Interviewer: The target is an extensin family protein from unclassified Methylocystis.

Target sequence: MANLRAAGVAFEPAQAPAGALDGCAIEAPVRLASVTVGIRRVALNAKPLLGCAFALQFSDYVKNLLAPLGAGTMGASLVAIDTGPGYECRGRNHDNGAKLSAHAKGLALDVGAFVFSDGRKIAVDAQPDAQSTAYVRGLRTAACGWFTTVLGPGSDLYHASHLHFDIERHGSNGGYRICQ

Starting minibinder: GKKKFYKIFQSVKDTEDRKFVVIVIAEAYTYGKDTDKVVDYLVQEVPISKKDVIILIKYFFEVLKEEEQ

Predicted structure:
Amino acid sequence: MANLRAAGVAFEPAQAPAGALDGCAIEAPVRLASVTVGIRRVALNAKPLLGCAFALQFSDYVKNLLAPLGAGTMGASLVAIDTGPGYECRGRNHDNGAKLSAHAKGLALDVGAFVFSDGRKIAVDAQPDAQSTAYVRGLRTAACGWFTTVLGPGSDLYHASHLHFDIERHGSNGGYRICQ
Amino acid sequence: GKKKFYKIFQSVKDTEDRKFVVIVIAEAYTYGKDTDKVVDYLVQEVPISKKDVIILIKYFFEVLKEEEQ
């Protein structure tokens, strides 16, 4: 919590809903409302429910990559990010017989679009021009600096319309990264 | 290519160094900075070879370039 306040992140402490599946839990849950970037705020209007560790990583990614790359490539300011709900008590790819999703620990977030100060809304699954295509490709390529799992359109059938980011550990020593 | 980019990128063990590398490369593209100076800077700041930095920059710049119409 203190680290989020120091980073200039607007958030609300929260509790996870009771989960139907065994093992669903969030450590230090928060609802992430916005990230301050200079004198501006980048809003997450869905107020996704996230573990504090993930909220810190995503906020740092917004502040240090998504916003500045947006200004440089799009020529406008990033003002909002359209996300999923964050926490979801479910198995991977909505298969409750499979291993629990990182969403079931509050360690993941799906992103569907980026909203700019000039009114443009850039969807992850469809960019109208080369400029917005470059932005989405660039931010996706950079994402493995912050996240251990990056999936999106072209990864599989389940990620055709959004980017998926998580910080779940992979491998016995946590050394694997899934960057797609 | 993409596989080579991520293999090199993941070989940078420190998480903050990985972030720093892509932030610096993105800034270099955005402001049209001298690539040779960016390479020298990154090699000084991060434990990564000059050859590997050049590969990272080349690929990321290709990703950021607008596609031909």
């Amino acid at each position: 919590m203190a680290n989020l306040r120091a980073a200039g992140v607007a958030f609300e402490p929260a509790q996870a809903p009771a989960g139907a599946l065994d093992g669903c839990a969030i450590e230090a849950p928060v609802r992430l409302a916005s990230v301050t970037v200079g004198i501006r705020r980048v809003a997450l209007n869905a107020k996704p429910l996230l573990g504090c560790a993930f909220a810190l990583q995503f906020s740092d990614y917004v502040k240090n990559l998504l916003a500045p790359l947006g200004a440089g490539t799009m020529g406008a300011s990033l003002v909002a990010i359209d996300t999923g709900p964050g926490y979801e008590c479910r198995g991977r790819n909505h298969d409750n017989g499979a291993k629990l999703s990182a969403h079931a620990k509050g360690l993941a977030l799906d992103v569907g679009a980026f909203v700019f100060s000039d009114g443009r809304k850039i969807a992850v699954d469809a960019q109208p021009d080369a400029q917005s295509t470059a932005y989405v490709r660039g931010l996706r390529t950079a994402a493995c600096g912050w996240f251990t799992t990056v999936l999106g359109p072209g990864s599989d059938l389940y990620h055709a319309s959004h980017l998926h980011f998580d910080i779940e550990r992979h491998g016995s020593n946590g050394g694997y990264r899934i960057c797609q | 290519g993409k596989k080579k980019f991520y293999k090199i990128f993941q070989s940078v063990k420190d998480t903050e160094d990985r972030k720093f590398v892509v932030i610096v490369i993105a800034e270099a593209y955005t402001y049209g900075k001298d690539t040779d100076k960016v390479v020298d800077y990154l090699v000084q700041e991060v434990p990564i070879s000059k050859k590997d930095v050049i590969i990272l920059i080349k690929y990321f710049f290709e990703v950021l370039k607008e596609e031909e119409q």

Designer: All structures and binding effects discussed here are computed predictions, not measurements.

Interviewer: In the binder, Phe5 and Tyr59 rest against target Thr141, while Glu66 grazes target Ala130 and Gln131. Sort F5N/Y59L/E66N: stronger binder, weaker binder or no change?

Designer: A much weaker binder, by prediction. Leu59 still meets target Thr141, but Asn5 does not, Asn66 has no lasting contact, and binder Tyr6 loses its hydrogen bond to the Thr141 backbone. Removing aromatic rings may loosen this patch.

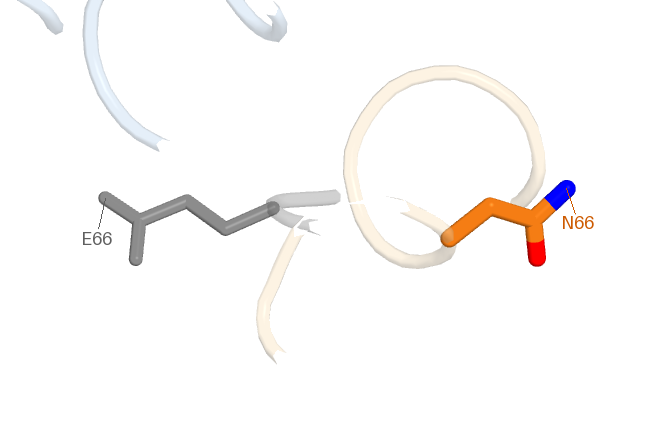
E66N, with the old binder overlaid on the new pose, the old side chain gray and the new orange; target residues, blue elsewhere, are too distant to appear. Dashes in these pictures mark polar contacts in a single prediction; a bond that most other predictions lack is treated as absent in the text.

Interviewer: Binder Lys2 touches target Gln180, and binder Lys65 has no steady partner. Gain, loss or no change from K2Y/K65Y?

Designer: A large predicted loss. The binder cannot be placed reliably, so there are no contacts to explain why.

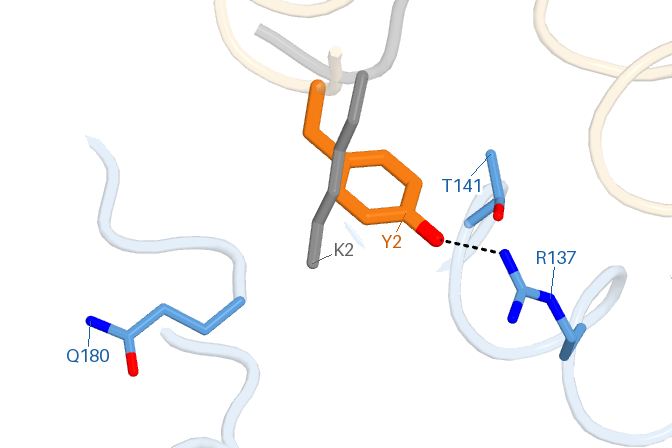
K2Y beside target Arg137, Thr141 and Gln180.

Interviewer: Glu68, in the binder's tail, makes no stable target contact. Does E68A sacrifice binding strength?

Designer: No, predicted strength improves, and this becomes the baseline. Ala68 only brushes target Ala130, which explains little. Shedding a negative charge may help.

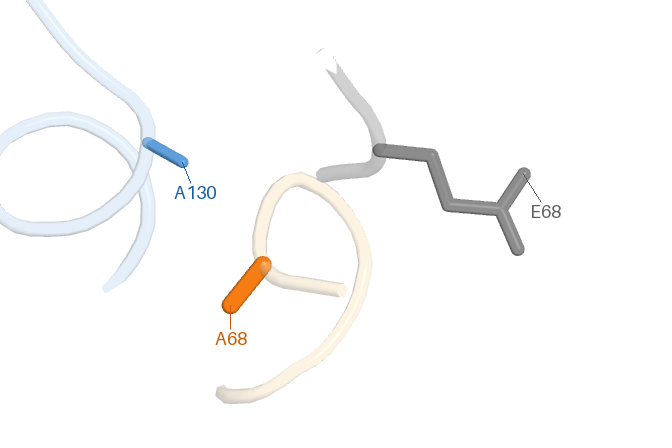
E68A near target Ala130, with the old binder overlaid on the new pose.

Interviewer: Binder Tyr29 grazes target Thr73, and binder Phe60 lies against target Gly138, Thr141 and Ala142. Predict the consequence of Y29F/F60Y for target engagement.

Designer: Probably much weaker engagement. The binder shifts, Phe29 has no steady contact, and Tyr60 keeps only target Thr141. Binder Gln10 also loses its hydrogen bond to the backbone of target Arg177. The shift may explain the loss, but neither substitution can be singled out.

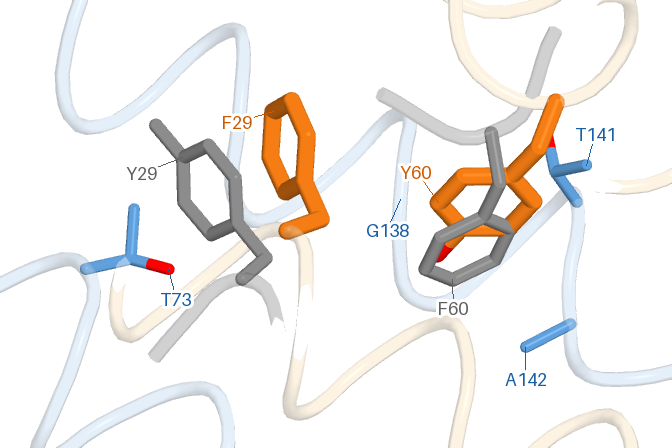
Y29F/F60Y with target Thr73, Gly138, Thr141 and Ala142.

Interviewer: On the binder's first helix, Phe5 meets target Thr141, while Tyr6 hydrogen-bonds to that residue's backbone and touches target Cys179. Is F5I/Y6F stronger, weaker or unchanged?

Designer: Far weaker in the prediction, with no dependable bound arrangement. Phenylalanine lacks the hydroxyl for that bond, and isoleucine lacks a flat ring, so either change could be responsible.

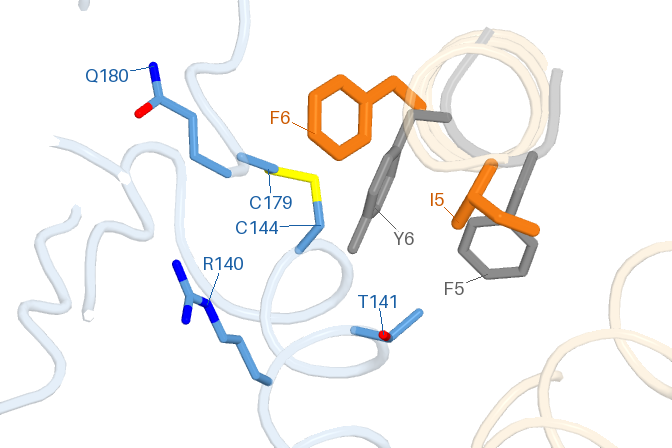
F5I/Y6F with target Thr141, Cys144 and Cys179.

Interviewer: Binder Gln10 bonds to the backbone of target Arg177, binder Thr30 touches target Gly72, and binder Phe60 covers target Gly138, Thr141 and Ala142. Gain, loss or no change from Q10L/T30V/F60Y?

Designer: A large predicted gain, and all three enter the baseline. Leu10 gives up the hydrogen bond but lies against target Arg177 and Cys179. Val30 reaches target Leu69 as well as Gly72. Tyr60 retains the ring's contacts and adds a hydrogen bond to the backbone of target Gly138. More nonpolar contact plus that bond plausibly helps, although F60Y also appears in the much poorer Y29F/F60Y, so context seems to matter.

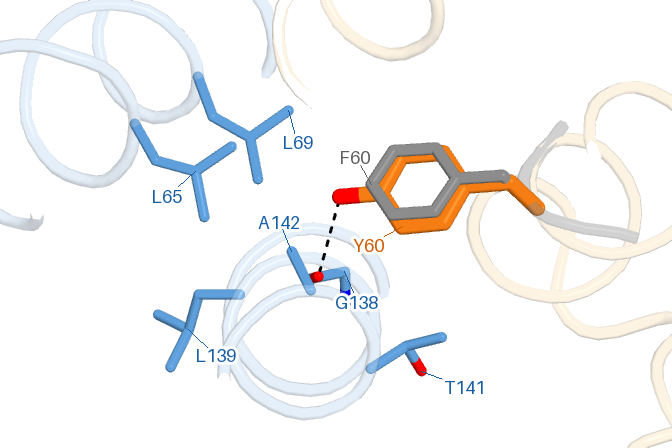
F60Y among target Leu65, Leu69, Gly138, Thr141 and Ala142.

Interviewer: Binder Tyr29 now has no lasting contact. Does Y29F alone sacrifice binding strength?

Designer: No, modelled strength is about the same, and the baseline stays. Phe29 just skims target Thr73, and the missing hydroxyl apparently matters little.

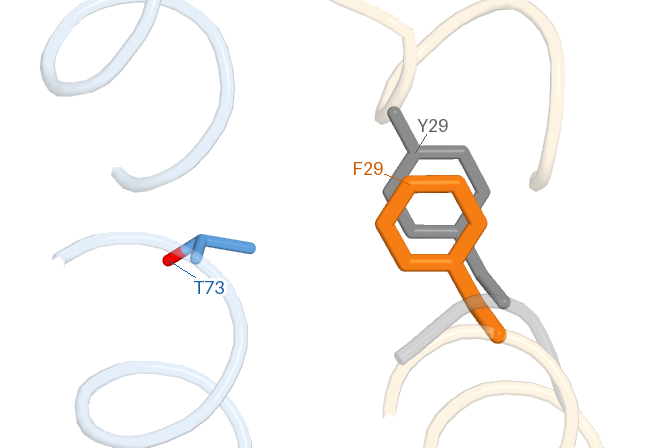
Y29F beside target Thr73.

Interviewer: Binder Ala26 lightly touches target Leu65 and Leu69, and binder Glu66 now rests on target Ala130 and Thr133. What does A26D/E66Y do to engagement?

Designer: It probably weakens it greatly, and no reliable placement emerges. A charge beside two leucines could be costly, since aspartate would shed water without gaining a polar partner. The bulky Tyr66 may also contribute.

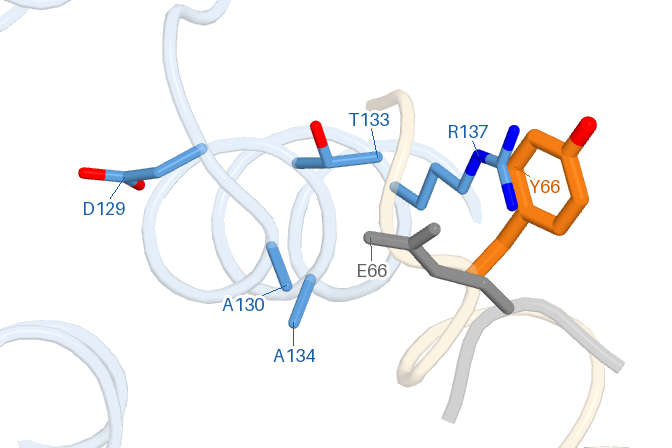
E66Y overlaid on the earlier pose, near target Ala130, Thr133 and Arg137.

Interviewer: Binder Thr15 grazes target Gly145 and Arg177, and binder Glu66 still meets target Ala130 and Thr133. Where does T15R/E66G fall: stronger, weaker or unchanged?

Designer: Stronger, as computed, so both are carried forward. Arg15 lies against target Gln57, while Gly66 makes no steady contact. The longer reach at position 15 or the removal of an acid near target Asp129 could account for it.

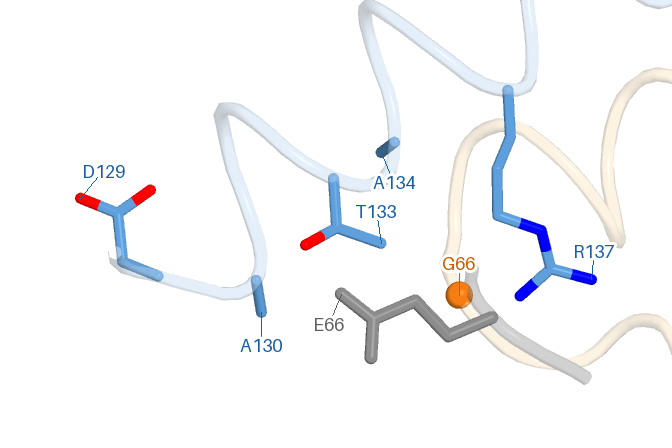
E66G near target Asp129, Ala130 and Thr133.

Interviewer: Tyr60, on the binder's fourth helix, bonds to target Gly138 and covers Thr141 and Ala142. Gain, loss or no change from Y60R?

Designer: A large computed loss, leaving no trustworthy pose. This lone substitution marks the position as important. A flat ring probably suits these small target residues and the nearby leucines much better than a flexible, charged chain.

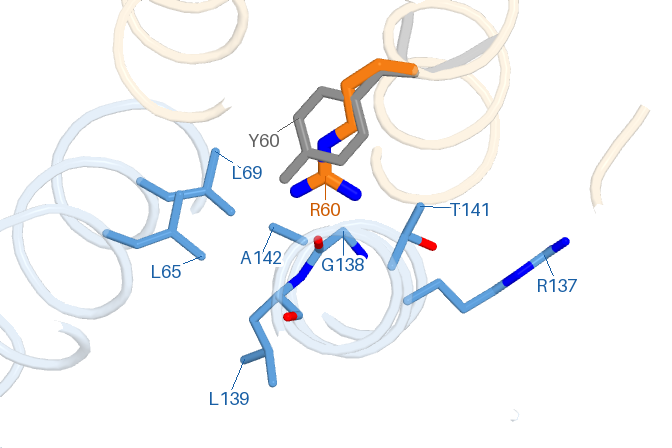
Y60R overlaid on the earlier pose, with target Arg137, Gly138, Thr141 and Ala142.

Interviewer: Binder Arg18 sits near the similarly charged target Arg177, binder Val22 touches target Ala142 and Trp146, and binder Tyr60 bonds to target Gly138. Does R18K/V22T/Y60F sacrifice strength?

Designer: Yes, predicted strength falls sharply, and the binder's placement becomes uncertain. Threonine brings polarity to a nonpolar contact and phenylalanine cannot make the hydrogen bond. Both are plausible costs, but neither is separated from the lysine's effect.

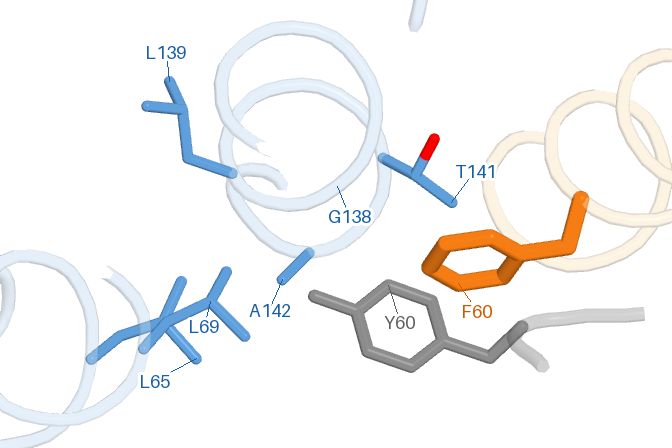
Y60F overlaid on the earlier pose, with target Gly138, Thr141 and Ala142.

Interviewer: Binder Arg15 leans on target Gln57. Predict how R15S affects engagement.

Designer: Probably no real change, so the baseline keeps Arg15. Ser15 only brushes target Gly145, and binder Lys19 loses its salt bridge to target Asp60. Neither that bridge nor the arginine's contact appears essential.

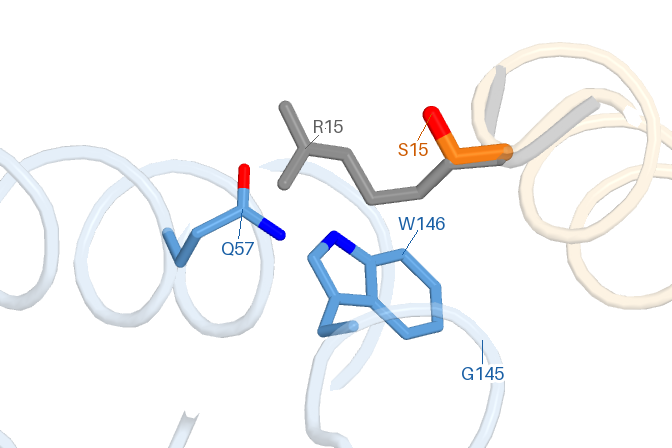
R15S with target Gln57, Gly145 and Trp146.

Interviewer: Binder Arg18 neighbours target Arg177, and binder Ala68 grazes target Arg137. Sort R18F/A68Q: stronger, weaker or no change?

Designer: Much weaker, by prediction. Phe18 only skims target Cys144 and Gly145, and Gln68 still grazes Arg137. Binder Arg15 leaves target Gln57 for the positive Arg177, binder Tyr6 loses packing against target Thr141, and the salt bridge goes. These rearrangements may together outweigh any relief of repulsion at position 18.

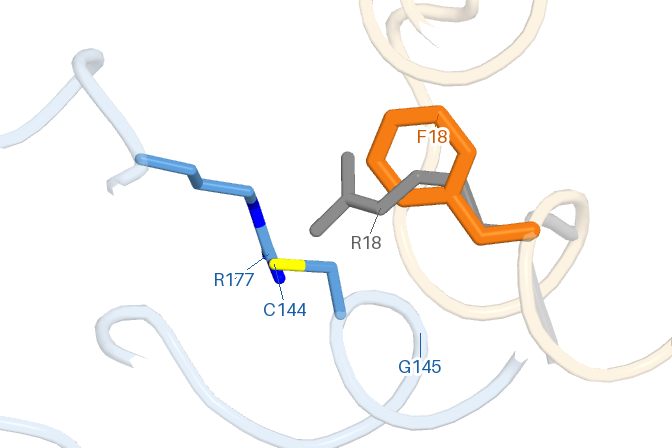
R18F with target Cys144, Gly145 and Arg177.

Interviewer: Binder Phe5 rests on target Thr141, and binder Val30 on target Gly72. Gain, loss or no change from F5Y/V30H?

Designer: A predicted loss. Tyr5 gains a hydrogen bond to the Thr141 backbone, but binder Tyr6 loses its own, along with its packing there. His30 still touches Gly72. The new bond seems merely to replace an old one, and histidine may suit this nonpolar patch less well.

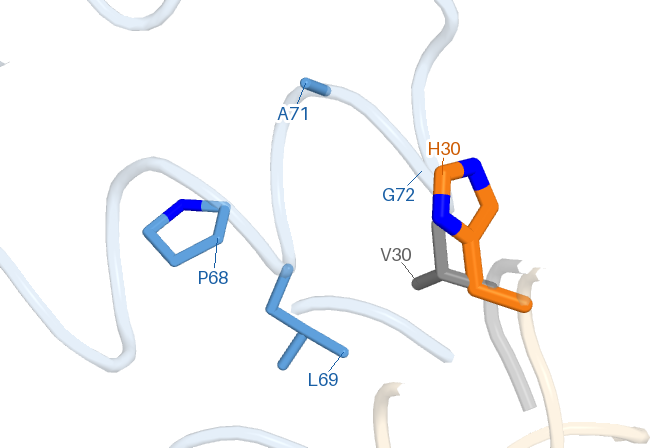
V30H near target Pro68, Leu69, Ala71 and Gly72.

Interviewer: Binder Leu10 touches target Arg177 and Cys179, binder Val22 meets target Ala142 and Trp146, and binder Ala26 grazes target Leu65 and Leu69. Does L10F/V22T/A26V cost strength?

Designer: Yes, modelled strength drops. Phe10 adds target Cys144, Thr22 keeps both partners, and Val26 settles against Leu69. However, binder Tyr6 and Arg15 lose packing against target Thr141 and Gln57, respectively. Extra bulk may disturb the fit, or threonine's polarity may be the cost.

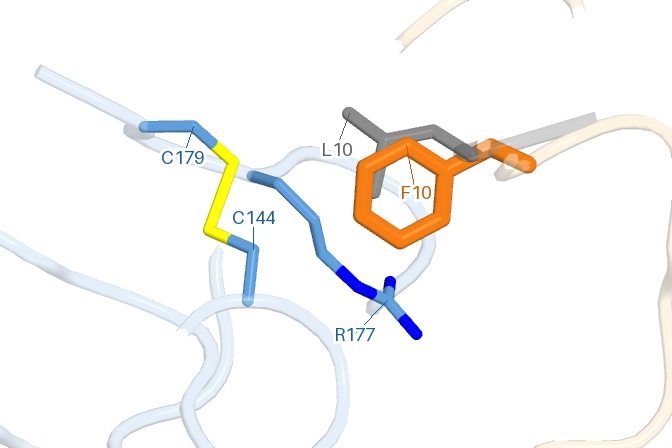
L10F with target Cys144, Arg177 and Cys179.

Interviewer: Binder Lys19 hydrogen-bonds to target Gln57, pairs with Asp60 and lies against Trp146. Binder Ala68 brushes target Arg137. What follows for engagement from K19V/A68W?

Designer: Probably far weaker engagement. Val19 touches target Asn64 and Trp146, and Trp68 finds no steady partner. The binder shifts, taking its Phe9 off target Cys144 and Gly145. Lysine's polar contacts may help hold the orientation, though the tryptophan could share the blame.

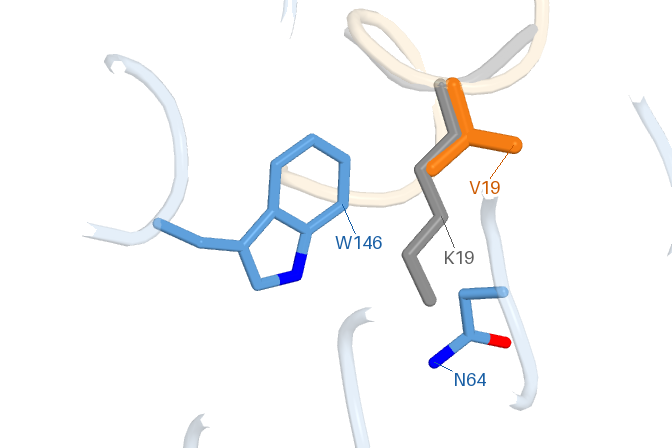
K19V near target Asn64 and Trp146, with the old binder overlaid on the new pose.

Interviewer: Binder Arg18 still sits close to target Arg177. Is R18Y a stronger binder, a weaker one or no different?

Designer: Weaker, as modelled. Tyr18 lies against Arg177, but binder Arg15 leaves target Gln57 and approaches that same positive charge. The repulsion may simply be relocated.

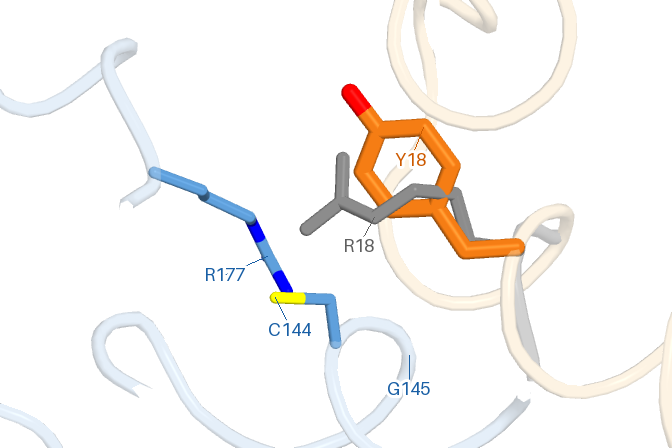
R18Y with target Cys144, Gly145 and Arg177.

Interviewer: With binder Arg18 near target Arg177 and binder Tyr29 grazing target Thr73, is R18Q/Y29F a gain, a loss or no change?

Designer: Essentially no predicted change, so neither is kept. Gln18 hydrogen-bonds to Arg177, and Phe29 rests on Thr73. Binder Arg15 again moves toward Arg177, binder Lys19 loses its salt bridge, and binder Tyr60 loses contact with target Ala142. The gains and losses may cancel.

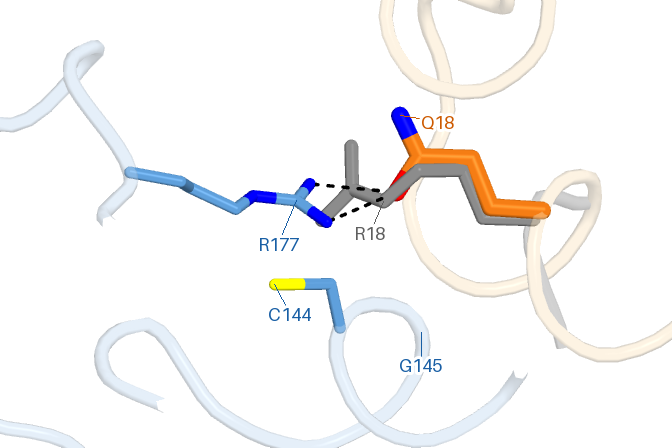
R18Q with target Cys144, Gly145 and Arg177.

Interviewer: Which mutant is best overall?

Designer: The one carrying Q10L/T15R/T30V/F60Y/E66G/E68A. It is predicted to bind far better than the start, with a confidently modelled interface.

Its sequence: GKKKFYKIFLSVKDREDRKFVVIVIAEAYVYGKDTDKVVDYLVQEVPISKKDVIILIKYYFEVLKGEAQ

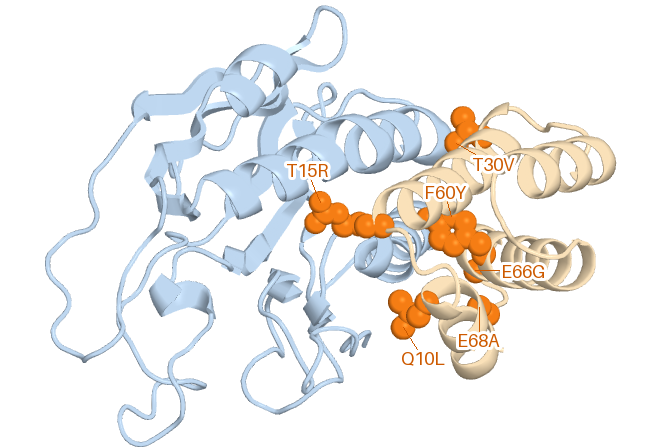
The final complex, with the target pale blue, the binder pale orange and side chains that differ from the start as orange spheres.

Interviewer: What does this target want from a binder?

Designer: The predictions favor aromatic rings over the target helix around Gly138 to Gly145: binder Phe5, Tyr6, Phe9 and Tyr60, with both tyrosines hydrogen-bonding to the target backbone. Around them, they favor modest nonpolar side chains, with binder Leu10 at target Cys179, binder Val22 and Ile23 at target Trp146, and binder Val30, Val63 and Leu64 at target Gly72, Arg137 and Leu69, respectively. Binder Lys19 supplies a long, positive reach to target Gln57 and Asp60. Most of these preferences rest on contacts or combined substitutions.

Binder positions 15 and 29 tolerate serine and phenylalanine, respectively, and the favored tail has small, uncharged residues at 66 and 68. The predictions argue against arginine at 60 and an aromatic ring at 18. Less certainly, they argue against polarity at 22, charge at 26, or removing the ring at 5.